Mutating a minibinder against an Amycolatopsis DUF3846 protein

The target is a DUF3846 domain-containing protein from Amycolatopsis.

Target sequence: MTDLQALVVTPDGEIEEKYLPASTMDFLDALHATINCDTAEAVRLGPDGRRATMWVDVDARLPMANDYATALVFAFNGDVHQRYYGTAVFLGAPDRAGDDTSLPDEAAIFLRHVMFRIKRGNLSVRNFREGDF

Starting minibinder: MKESLLPEFSAPSGSTLRIYRKRPSEDDSDSEISKELKFVIGSNVVAIIRFYKDGSASVEEIDIELRSDDDDEIDEDDLDLADFLIDVLANR

All structures and binding effects described here are computed predictions, not laboratory measurements.

Step 1. Val88Ser is predicted to bind more weakly than the starting design, the first parent sequence. In the binder's helix, Val88 rests against target Phe110, whereas the serine variant has no reliably placed complex. A small polar group is probably a poor partner for that aromatic ring.

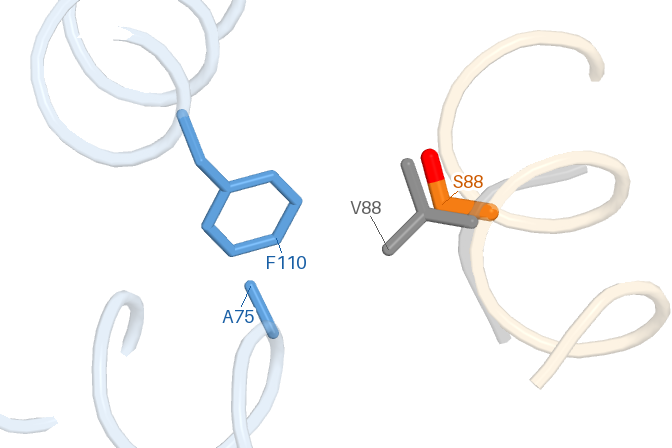
Val88Ser overlaid on the parent pose near target Ala75 and Phe110, with the old side chain gray, the new one orange and target residues blue. Here and below, any dashes link polar atoms that lie close in one sampled model; the description keeps to bonds found in a majority of the models.

Step 2. With Ser4Glu, predicted binding is weaker. Ser4, in the binder's first strand, only grazes target Phe128 and Arg129. Glutamate might seem to suit the arginine, but the variant docks too uncertainly to reveal what goes wrong.

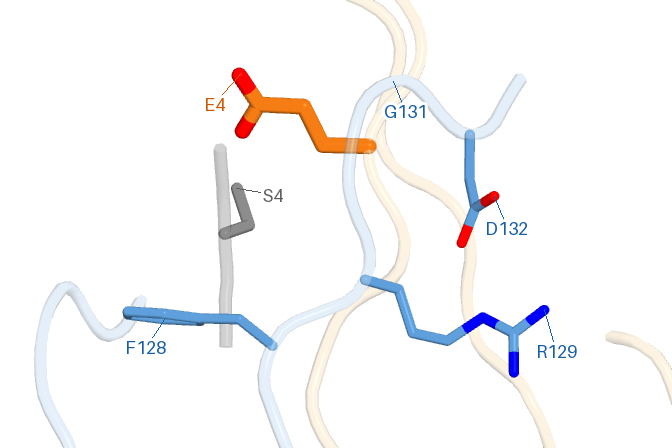
Ser4Glu overlaid on the parent pose near target Phe128 and Arg129.

Step 3. The Glu65Asn variant is predicted to bind more weakly. This binder loop residue has no lasting contact with the target, and the variant's placement is uncertain, so contacts do not explain the loss.

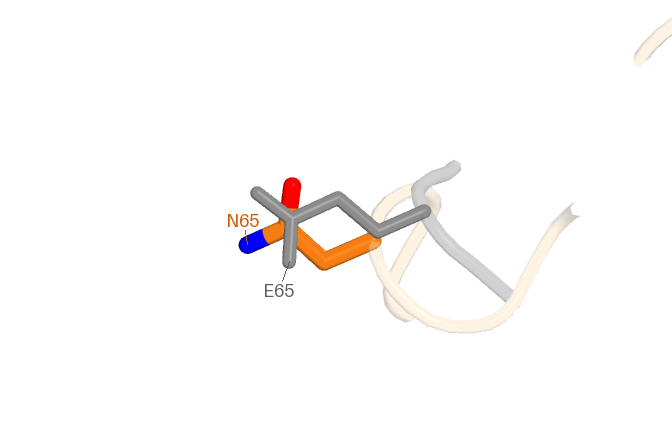
Glu65Asn, with no target residue close enough to draw.

Step 4. Glu8Asp also weakens predicted binding. In the first strand, binder Glu8 makes a backbone hydrogen bond with target Ser124 and lies against target Arg126, forming a salt bridge. Aspartate keeps the charge but is one carbon shorter and less suited to strands. Either could matter, though no dependable complex emerges.

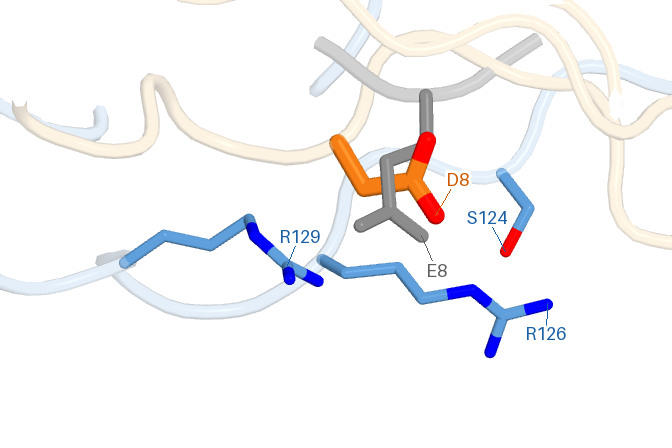
Glu8Asp overlaid on the parent pose near target Ser124 and Arg126.

Step 5. Leu81Tyr is predicted to bind more weakly. From the binder's helix, Leu81 nestles against target Arg117 and Ile118. The variant finds no convincing pose, perhaps because a larger, rigid ring with a polar tip fits this space poorly.

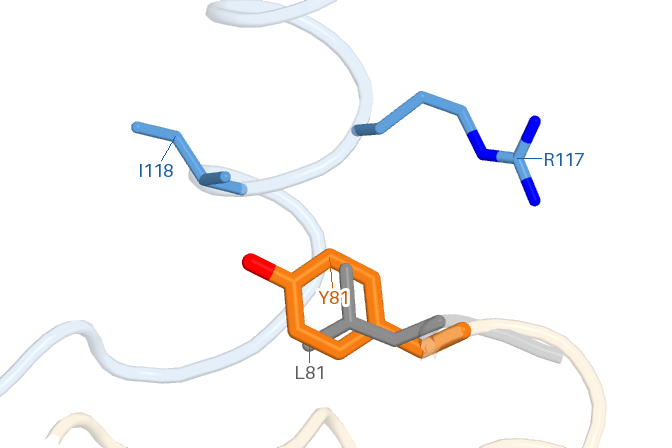
Leu81Tyr overlaid on the parent pose near target Arg117 and Ile118.

Step 6. For Pro7Arg, the prediction is weaker binding. Binder Pro7, in the first strand, touches target Phe74, and arginine leaves the docking unresolved. A long, charged side chain is plausibly unwelcome on this hydrophobic patch.

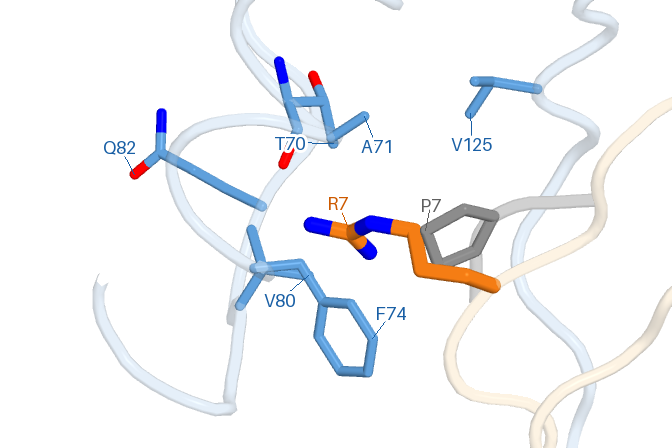
Pro7Arg overlaid on the parent pose near target Ala71, Phe74 and Val125.

Step 7. Pro7Leu/Leu37Arg/Asp78Leu is predicted to bind more tightly and becomes the parent sequence. Leu7 keeps the contact with target Phe74 and adds Ala71 and Asn127. In the helix, Leu78 reaches target Leu123 where aspartate made no steady contact, while third-strand Arg37 gives up leucine's faint touch on Phe74. The binder shifts: its Leu6 and Glu8 pair backbones with target Phe128 and Arg126, and its Ser10 loses a backbone bond to target Asn122. Added hydrophobic contact and altered strand pairing may help, but no single mutation can be credited.

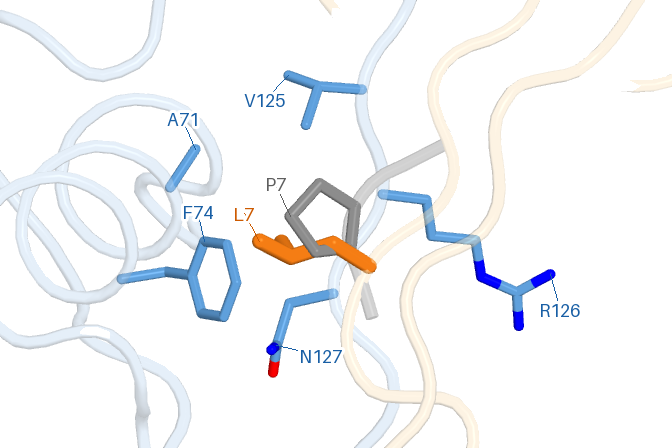
Pro7Leu with target Ala71, Phe74 and Asn127.

Step 8. Ala11Ile/Phe84Leu lowers predicted affinity. At the first strand's position 11, a marginal contact with target Leu123 becomes one with Gly121. In the helix, Leu84 keeps phenylalanine's contacts with target Phe110, His113 and Val114 but misses Arg117. The pose moves, and binder Leu6 switches its backbone pairing from target Phe128 to Arg126. That slippage may be the cost, and either mutation could cause it.

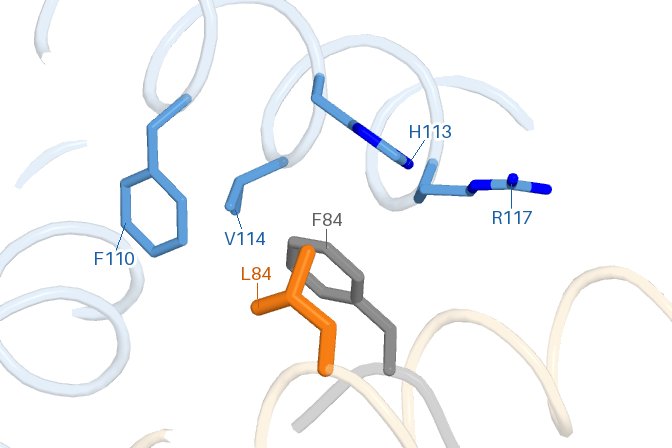
Phe84Leu with target Phe110, His113, Val114 and Arg117.

Step 9. Pro12Val is predicted to bind more weakly. Binder Pro12 sits in the loop after the first strand, against target Asn122. The valine variant has no trustworthy pose, so proline's rigidity may help to hold this turn.

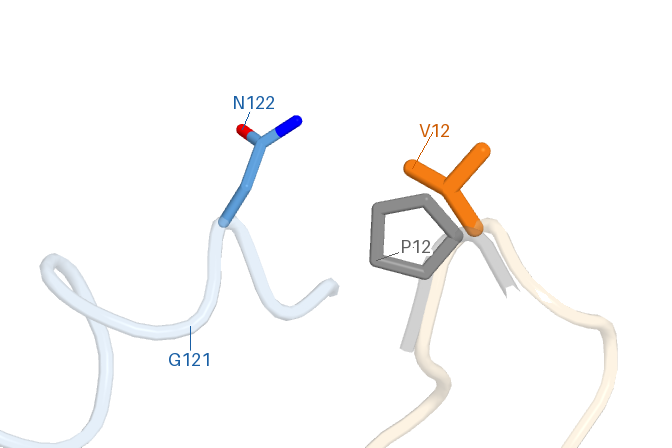
Pro12Val with target Gly121 and Asn122.

Step 10. Ser4Leu leaves predicted binding about the same, and the parent sequence keeps serine. Leucine turns a glancing contact with target Glu130 into a fuller one, while binder Phe84 loses touch with target His113. A hydrophobic group probably gains little beside an acidic residue.

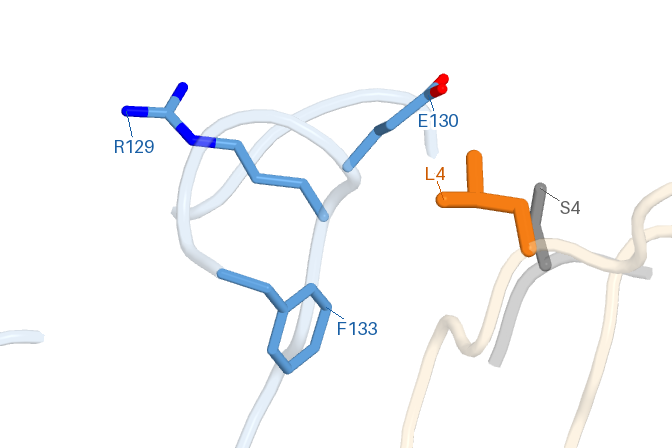
Ser4Leu with target Arg129, Glu130 and Phe133.

Step 11. Phe84Ala makes no clear difference to predicted affinity and is not carried forward. The ring covered target Phe110, His113, Val114 and Arg117, whereas alanine merely brushes His113. Binder Asp80 also loses its salt bridge to target Arg120. New contacts from binder Asp77, Asp80 and Leu85 to target Arg120, Arg117 and Phe74, respectively, may compensate. A residue with many contacts is not necessarily essential.

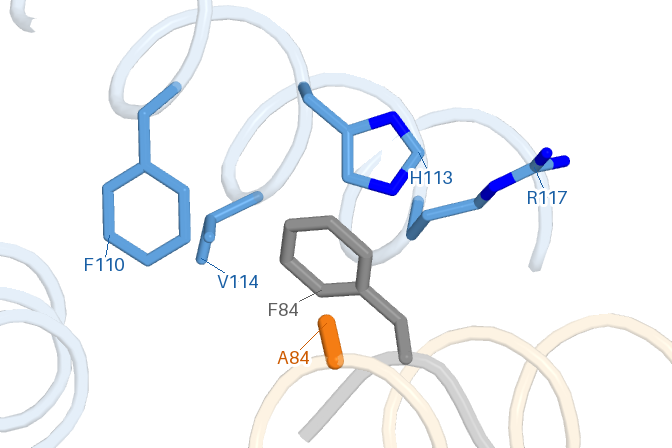
Phe84Ala with target Phe110, His113, Val114 and Arg117.

Step 12. Glu73Gly is predicted to bind more tightly and joins the parent sequence. Neither residue makes steady target contact from this spot in the binder's helix, so the interface offers no explanation.

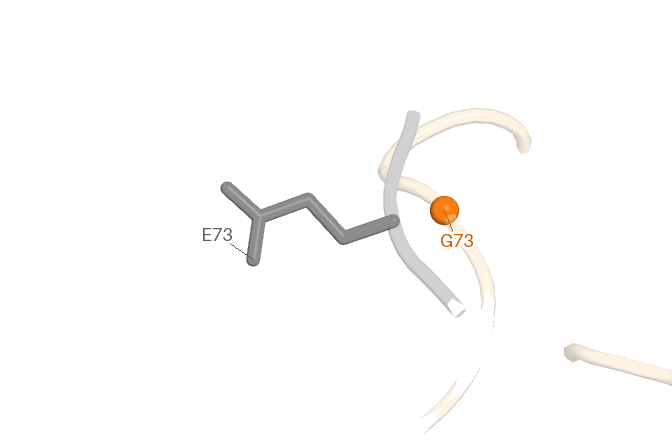
Glu73Gly, with no target residue close enough to draw.

Step 13. Arg21Tyr/Asp77Val tightens predicted binding, and both mutations are kept. In the second strand, Arg21 had a salt bridge to target Asp79 and hydrogen bonds to Val80 and His81. Tyrosine instead lies against target Arg129 and hydrogen bonds to Asp132, jobs that suit a ring bearing a hydroxyl. In the helix, Val77 trades aspartate's salt bridge with target Arg120 for packing against it. Binder Leu7 and Phe9 also gain contacts with target Val125 and Leu123, and binder Arg37 bonds to the backbone of target Gly78.

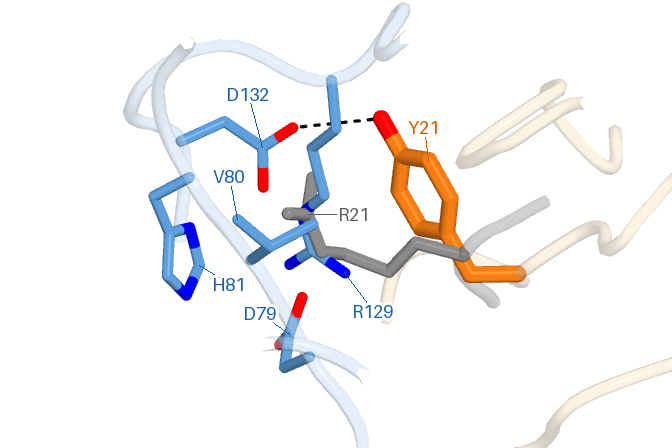
Arg21Tyr with target Asp79, Arg129 and Asp132.

Step 14. The reversion Tyr21Arg is predicted to bind far more weakly. Arginine regains the salt bridge to target Asp79 and the bond to Val80's backbone, but abandons Arg129 and Asp132. Because only one residue changes, this isolates the value of Tyr21, whose ring and hydroxyl apparently serve better than the ion pair.

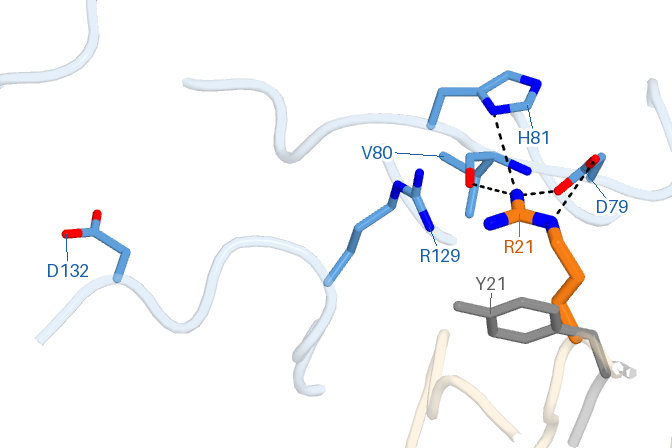
Tyr21Arg with target Asp79, Val80, Arg129 and Asp132.

Step 15. Predicted binding is also much weaker for Ser4Glu/Tyr21Arg/Asp63Glu. Glu4 adds a salt bridge to target Arg129, and binder loop position 63 remains out of contact. Arg21 again turns to target Asp79, Val80 and His81, while binder Arg37 loses its links to target Gly78 and Asp79. Given step 14, losing tyrosine probably accounts for much of the drop.

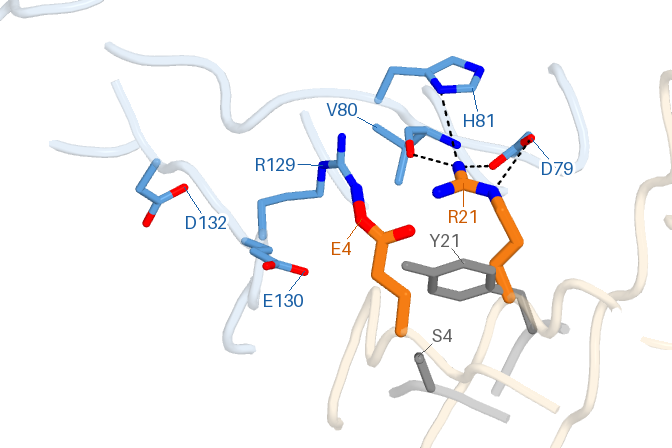
Tyr21Arg and Ser4Glu with target Asp79, Arg129 and Asp132.

Step 16. Val77Thr/Leu85Phe/Arg92Glu is predicted to bind more weakly. In the helix, Thr77 leaves target Arg120 for Gly121 and Leu123, and Phe85 adds target Phe74 to leucine's contact with Ala75. At the binder's C-terminus, glutamate forfeits arginine's contacts with target Pro47 and Asn77 and its hydrogen bond to the Phe76 backbone. Glutamate cannot donate such a bond, making it a plausible culprit, though the three effects are not separated.

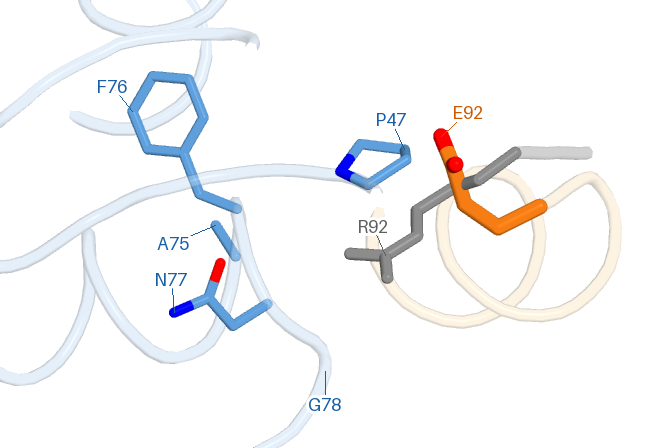
Arg92Glu with target Pro47, Phe76 and Asn77.

Step 17. Ser4Glu, alone on the current parent sequence, again gives weaker predicted binding. Serine has no steady contact here, and glutamate forms a salt bridge with target Arg129. Binder Leu6 gains contact with target Val80, while binder Val77 loses target Arg120. An exposed ion pair may simply be worth too little to offset the rearrangement.

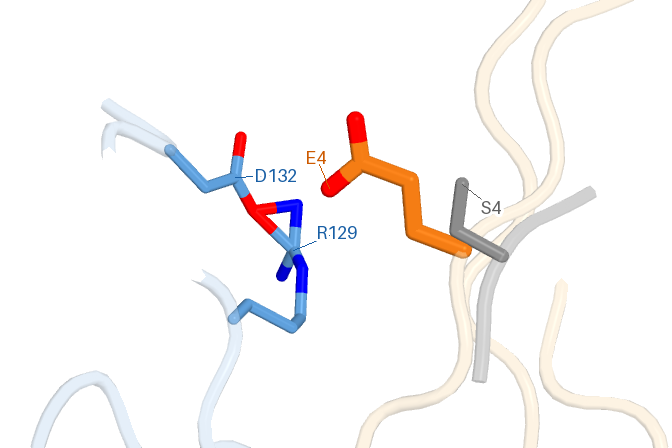
Ser4Glu with target Arg129 and Asp132.

The best design is the one from step 13, carrying Pro7Leu/Arg21Tyr/Leu37Arg/Glu73Gly/Asp77Val/Asp78Leu. It is predicted to bind far more tightly than the starting design, with a confidently modelled interface.

Final sequence: MKESLLLEFSAPSGSTLRIYYKRPSEDDSDSEISKERKFVIGSNVVAIIRFYKDGSASVEEIDIELRSDDDDGIDEVLLDLADFLIDVLANR

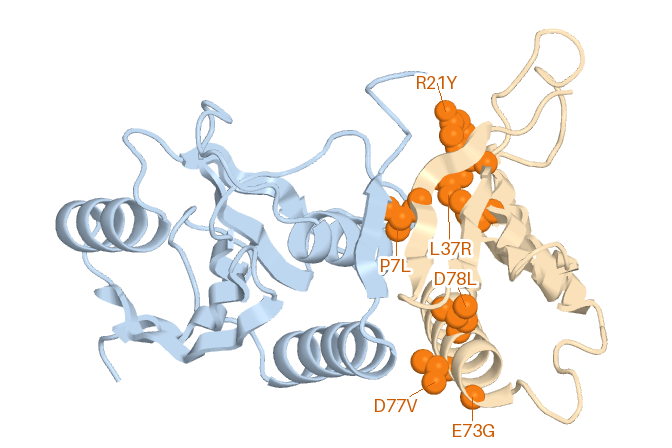
The final complex, with the target pale blue, the binder pale orange and side chains that differ from the start as orange spheres.

For this target, the predictions favor a binder strand whose residues 6, 8 and 10 pair backbones with target Phe128, Arg126 and Ser124. Hydrophobic binder Leu7 and Phe9 cover the neighboring patch of target Phe74, Ile118, Leu123 and Val125, and binder position 12 prefers proline to valine. The clearest single preference is tyrosine at binder position 21, against target Arg129 and Asp132.

Along the binder's helix, the predictions favor aliphatic side chains: Leu81 against target Arg117, Val88 against target Phe110, and Val77 and Leu78, although those two arrived with other mutations. Binder Phe84 can give way to alanine, and Gly73 helps for reasons unknown. At the edges, the best design uses binder Asp80 against target Arg117 and Arg120, and binder Arg37 and Arg92 to hydrogen bond to the target's backbone.

On the binder, the predictions argue against arginine at 7 or 21, glutamate at 4, aspartate at 8, asparagine at 65, tyrosine at 81 and serine at 88. They also warn against assuming that an extra salt bridge means tighter binding.